Editing a nanobody against a HicA toxin

The target, a bacterial addiction module toxin of the HicA family: MSKLPIIKARQLFKVLKLLGFTQTHGKGSHFFFAHPDGRTTVVPVHPKEDIGKGLLRAILRDIEISVDRLNDLLKSKL

The starting binder, a nanobody: QVQLQESGGGLVQAGGSLRLSCAASGRTISNYAVGWFRQAPGKEREFVATVLGSDDFTVYADFVKGRFTLSRDNAKNMVYLQMNSLKPEDTAVYYCGAKEVEDEYDYGGRLDYWGQGTQVTVSS

The predicted pose of the binder on its target:
């Protein structure tokens, strides 16, 4: 099992955009993303703050990517 | 299993209004995230609005700019999209989709259940 990285929300935003998600401004500090195929997720974390592990796992589940895939995308100079 | 049926589409002049309805059956929608997407001919499907289950948290696409209002009536098992100040670029087939919300971090995911869509045509 690959190790879940510690990343800031801003890094996750870049990954979401690479995967084809479009960012929209939600209400307050909720950052909402939607994909044309109907996948959505919310990142309720300030861009400069670390994402908690439980929340990150939930987001990866929403967007249907593995920890390995996330780590690969992070290595591609995000 | 939940089944969804959209209604309320039609032809309307620019500046006009329509209310779309998403009727759910089979299950109550109170524990579902329900969203609206739209697709114009030759274009990719795009997000319009969503309401999350237990706390009625709503999110709108940036292009909505306050023109659309999403609401839920759990007693009638309905979700509504009130569309005001319609523009020709709002012309599309509008789909409602739903996903069961399973825990407190389950804000999104793939909408598993979809209606057949309702056509909205806005003439200039």

The site lies mainly on target strands carrying T24, K27, H30, F32 and G38 to V42, bordered by loop residues P36, D37 and E64 and helical D62. Numbering runs sequentially along each chain. All structures, and all gains or losses in binding, come from computation rather than measurement. Each round edits the reference, the best design so far.

Round 1. Suppose Y105→N/G109→V/L111→M were introduced into the binder's CDR3. What would happen to binding?

Result: It would probably weaken greatly, and no reliable pose emerges. In the reference, Y105 rests on target L55, while G109 and L111 make backbone hydrogen bonds to target T40 and G38. Branched valine may crowd this pairing, though the edits cannot be separated.

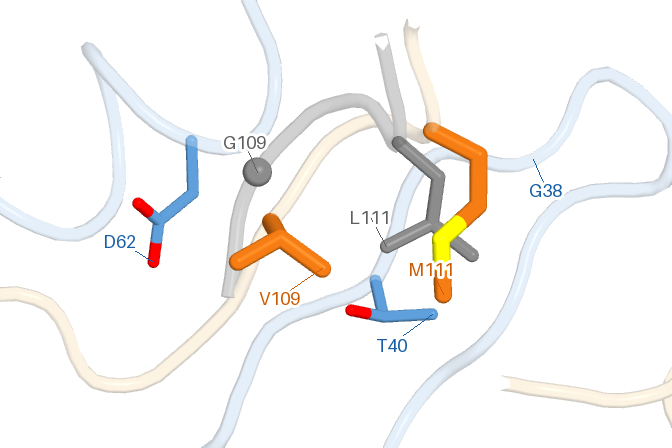
G109→V and L111→M by target G38, T40 and D62, with old side chains gray, new ones orange and target residues blue. In every panel, a dashed line is a polar contact in that particular model; only those that persist from model to model count as bonds in the text.

Round 2. Explain briefly how Y107→F/G108→N/R110→L changes binding.

Result: It sharply erodes predicted binding, leaving the pose uncertain. Binder Y107 lies against target V42, and G108 only grazes the target. R110 forms salt bridges with target D37 and E64, which uncharged leucine cannot replace.

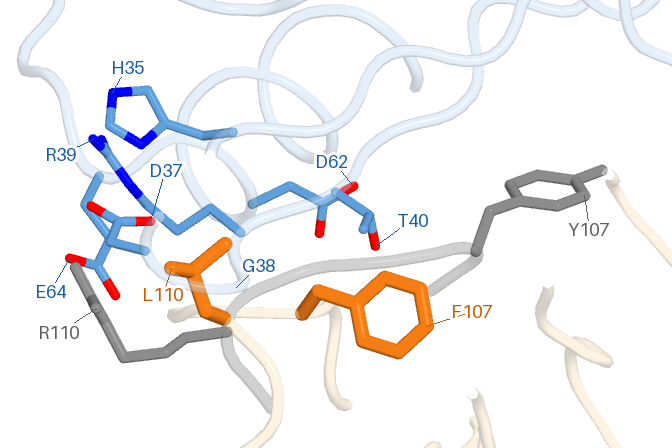
R110→L and Y107→F laid onto the earlier pose, near target D37, R39, T40 and E64.

Round 3. Does F57→A/G109→A strengthen the binder's hold?

Result: No, predicted binding gets weaker, with no dependable pose. The binder gives up the CDR2 ring that leans on target K27 and adds a methyl group where its backbone meets target T40. Either could matter.

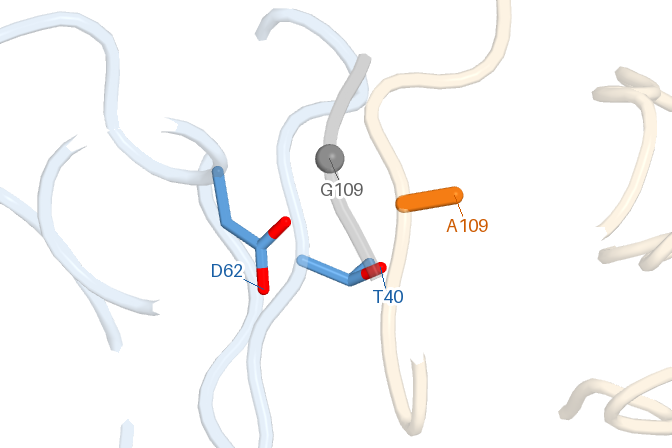
G109→A beside target T40 and D62.

Round 4. State how D103→L/Y105→T/R110→F alters the interaction.

Result: The modelled interaction is greatly diminished and the pose unresolved. Binder D103 pairs with target R61, so this variant removes charged partners for R61, D37 and E64 together, besides shrinking the side chain on target L55.

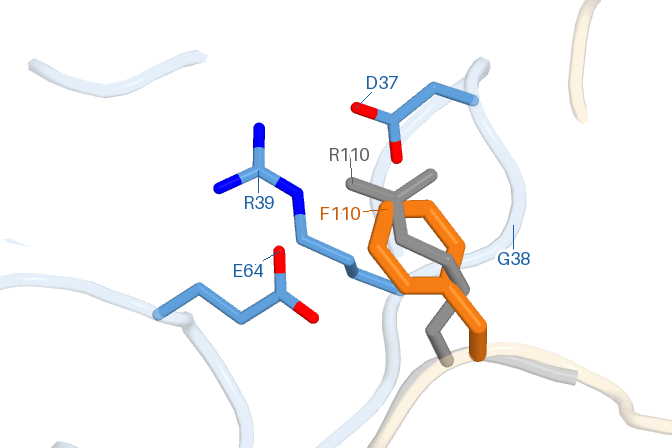
R110→F among target D37, R39 and E64.

Round 5. True or false: T50→E/V59→A would outperform the reference.

Result: False, it is predicted to underperform badly, without a trustworthy pose. Both CDR2 residues sit against target F32. A charged glutamate probably suits that aromatic surface poorly, and alanine covers less of it.

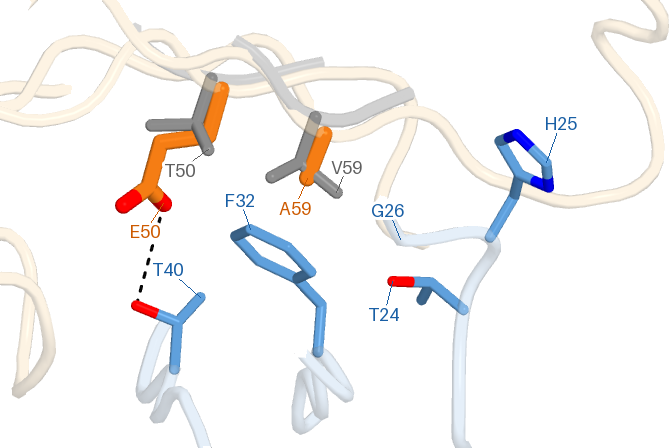
V59→A and T50→E near target T24, F32 and T40.

Round 6. Suppose G53→W/F57→G were introduced into CDR2. What would happen to binding?

Result: It would likely improve, and this variant becomes the reference. The contacts do not explain why: binder position 57 loses its packing on target K27, and neither G53 nor W53 touches the target consistently here. The F57 ring appears dispensable, which casts suspicion on G109→A in round 3.

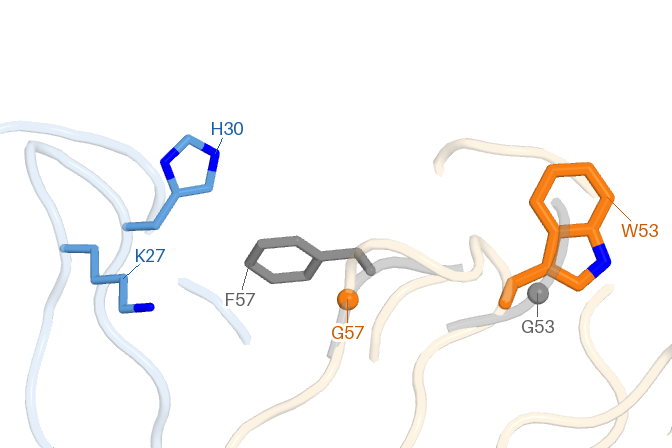
F57→G and G53→W near target K27 and H30.

Round 7. Explain briefly how T50→S/G109→S changes binding.

Result: Predicted binding falls steeply, and no firm pose is found. Binder position 50 loses a methyl group beside target F32, while 109 gains a side chain at target T40. Even small changes may upset a close fit.

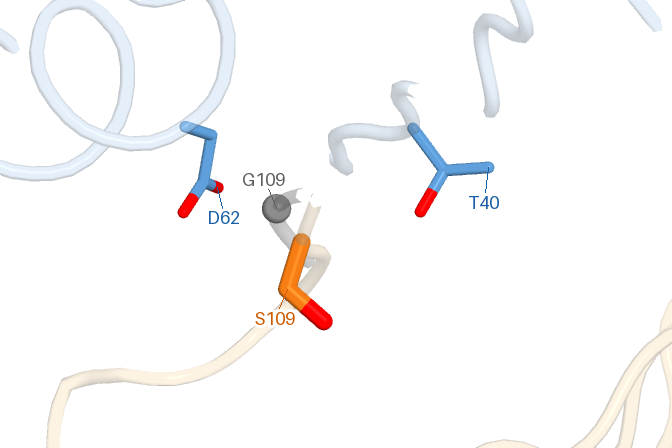
G109→S beside target T40 and D62.

Round 8. Does G109→H/R110→Y strengthen the binder's hold?

Result: No, it is expected to become much weaker, and the pose is in doubt. Histidine adds bulk at the backbone bond to target T40, and tyrosine offers no positive charge to target D37 and E64.

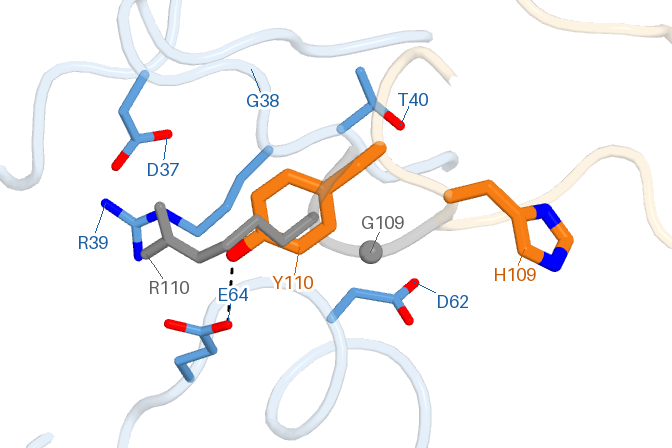
R110→Y and G109→H near target D37, T40, D62 and E64.

Round 9. State how V59→A/Y107→N alters the interaction.

Result: The predicted interaction is diminished. The smaller residues still reach target F32 and V42, respectively, but binder framework residues Y60 and D62 lose hydrogen bonds to target T24, and that D62 also loses its packing there. Trimming neighbouring V59 may let this edge shift, although Y107→N could contribute.

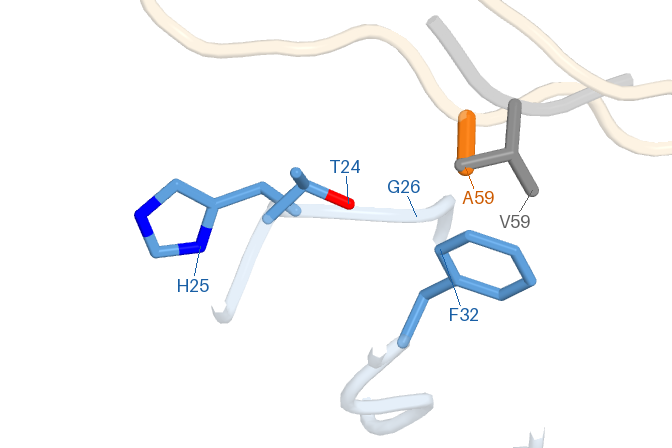
V59→A near target T24, H25 and F32.

Round 10. True or false: T50→S/G109→L/L111→V would outperform the reference.

Result: False, it would probably fall far short, and its placement is unreliable. The edits affect packing on target F32 and both binder residues whose backbones bond to target T40 and G38, so several strains may add up.

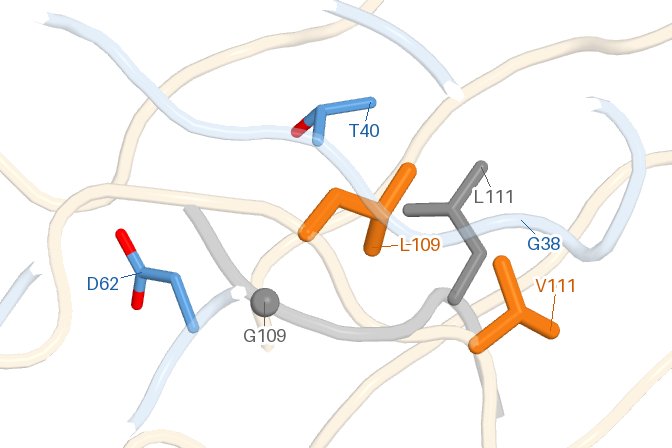
G109→L and L111→V by target G38, T40 and D62.

Round 11. Suppose R110→I/L111→Y were introduced. What would happen to binding?

Result: It would probably weaken greatly, with no convincing pose. Isoleucine cannot form salt bridges with target D37 and E64, and tyrosine may be too bulky beside target G38.

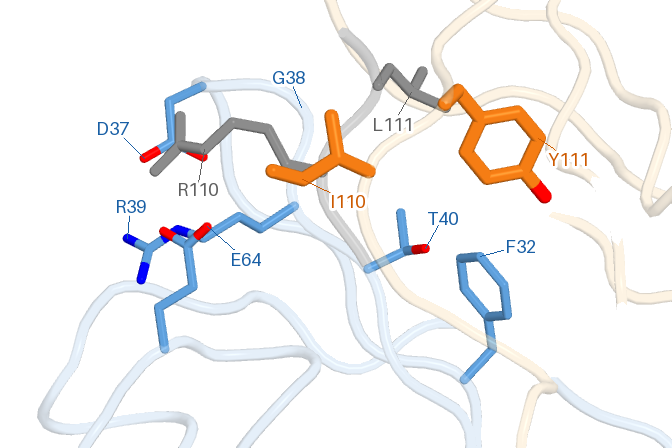
R110→I and L111→Y near target D37, G38, R39 and E64.

Round 12. Explain briefly how Y107→F/G109→L changes binding.

Result: It severely erodes computed binding, and the pose is unsettled. Phenylalanine keeps the ring that meets target V42, dropping only a hydroxyl, so leucine at the backbone contact with target T40 is the likelier cause.

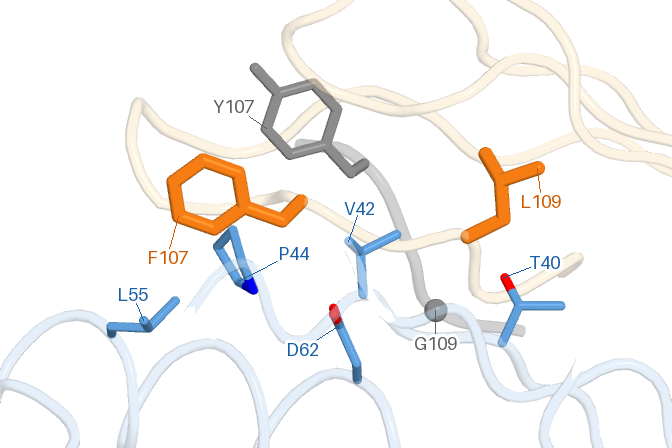
G109→L and Y107→F near target T40, V42 and D62.

Round 13. Does G108→K/G109→R/R110→W strengthen the binder's hold?

Result: No, predicted binding gets far weaker and no clear pose forms. Two flexible glycines near target T40 become long side chains. Their positive charges apparently cannot stand in for binder R110 at target D37 and E64.

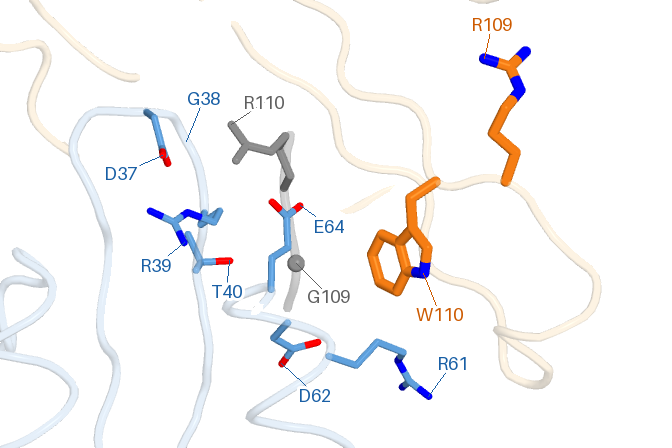
R110→W and G109→R laid onto the earlier pose, near target D37, T40, D62 and E64.

Round 14. State how V59→M/G109→L alters the interaction.

Result: The modelled interaction is much diminished, with no credible pose. Methionine lengthens the binder side chain on target F32, but any benefit could be masked by leucine crowding target T40.

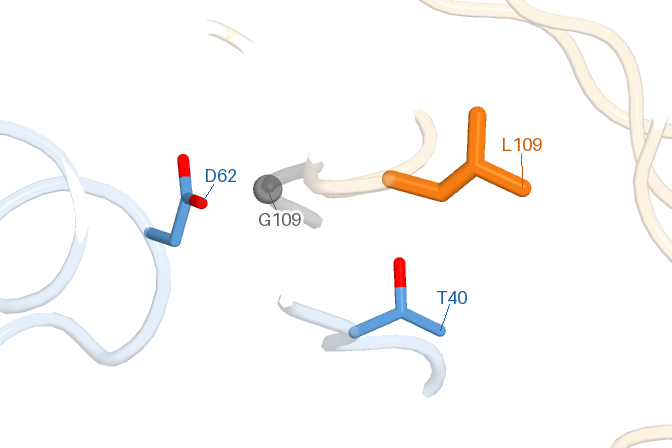
G109→L beside target T40 and D62.

Round 15. True or false: G109→A/R110→Y would outperform the reference.

Result: False, it is expected to do far worse, and the pose remains undetermined. Shrinking round 8's histidine to alanine brings no rescue. The binder still lacks its glycine at target T40 and its charge at target D37 and E64.

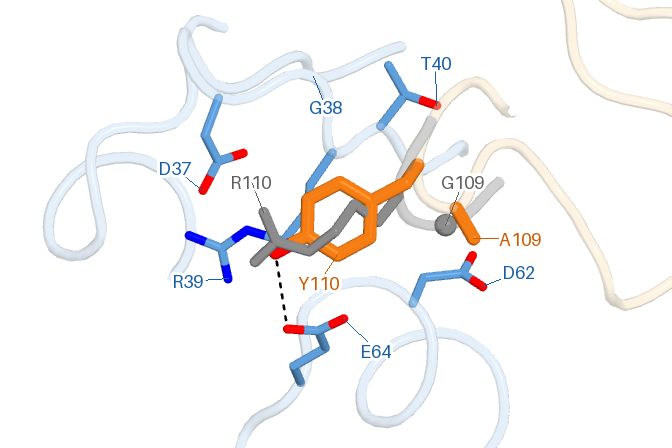
R110→Y and G109→A near target D37, T40, D62 and E64.

Round 16. Suppose D56→G in CDR2 and D106→Y/D112→E in CDR3 were introduced together. What would happen to binding?

Result: It would likely improve, and all three edits enter the reference. Binder D106 sat close to target D62, so replacing it plausibly relieves repulsion between two acids. None of the new residues makes a lasting contact here, but binder L52 now packs against target F32. No single edit can be credited.

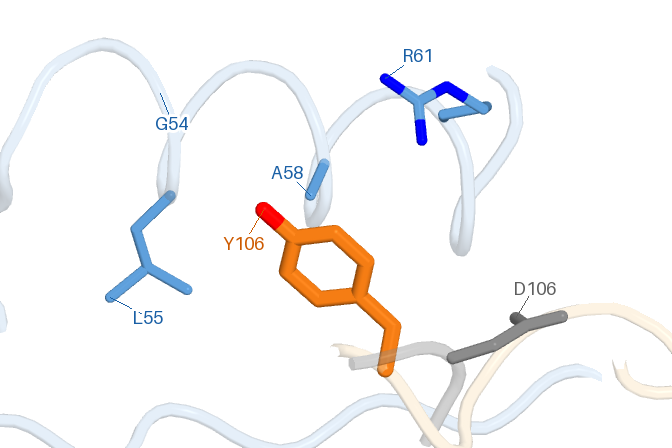
D106→Y near target L55, A58 and R61.

Round 17. Explain briefly how L52→A/L111→M changes binding.

Result: It boosts predicted binding, and both edits are kept. In CDR2, A52 still touches target F32. Binder M111 retains the backbone bond to target G38 and adds packing there, perhaps because its flexible chain can lie over a residue with no side chain. Round 1 also included L111→M, so its other edits were probably at fault.

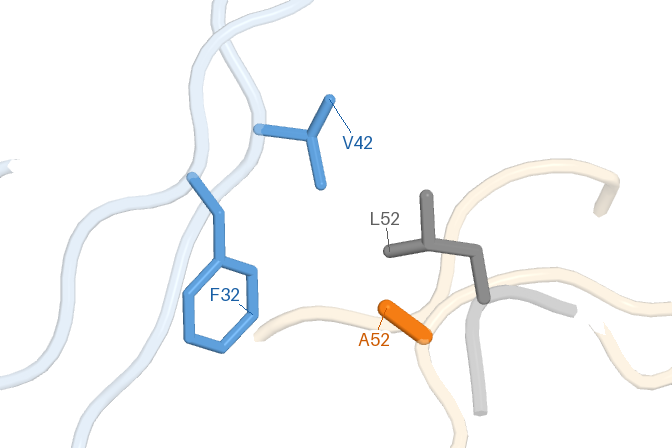
L52→A beside target F32 and V42.

The best design carries G53→W/F57→G, D56→G/D106→Y/D112→E and L52→A/L111→M, and is predicted to bind far better than the start: QVQLQESGGGLVQAGGSLRLSCAASGRTISNYAVGWFRQAPGKEREFVATVAWSDGGTVYADFVKGRFTLSRDNAKNMVYLQMNSLKPEDTAVYYCGAKEVEDEYYYGGRMEYWGQGTQVTVSS

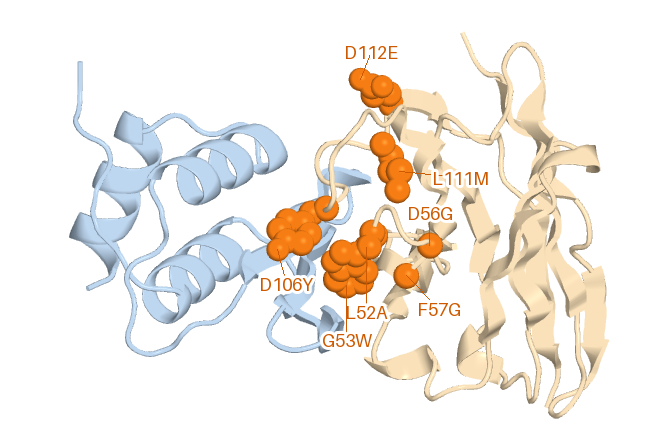
The final complex, with the target pale blue, the binder pale orange and the changed side chains as orange spheres.

Its interface is modelled with confidence and includes contacts not seen when the edits first appeared. Binder W53 packs on target K27, H30 and V42. Binder Y106 hydrogen-bonds to target H30 and lies against H30, V42 and P44, while binder D55 forms a salt bridge with target K27. The starting contacts of binder D103, Y105 and Y107 are no longer evident.

The predictions favor a binder that pairs its CDR3 backbone with target G38 and T40, using glycine at 109, arginine at 110 for target D37 and E64, and a flexible nonpolar residue such as methionine at 111. Every variant replacing G109 or R110 fared worse, though always alongside other edits. They also favor uncharged cover for target F32 from binder F47, T50, A52 and V59, aromatics at 53 and 106 around target H30 and V42, and intact bonds from binder Y60 and D62 to target T24. They argue against a side chain at 109, loss of charge at 110, shrinking 50 or 59, and acids next to target F32 or D62.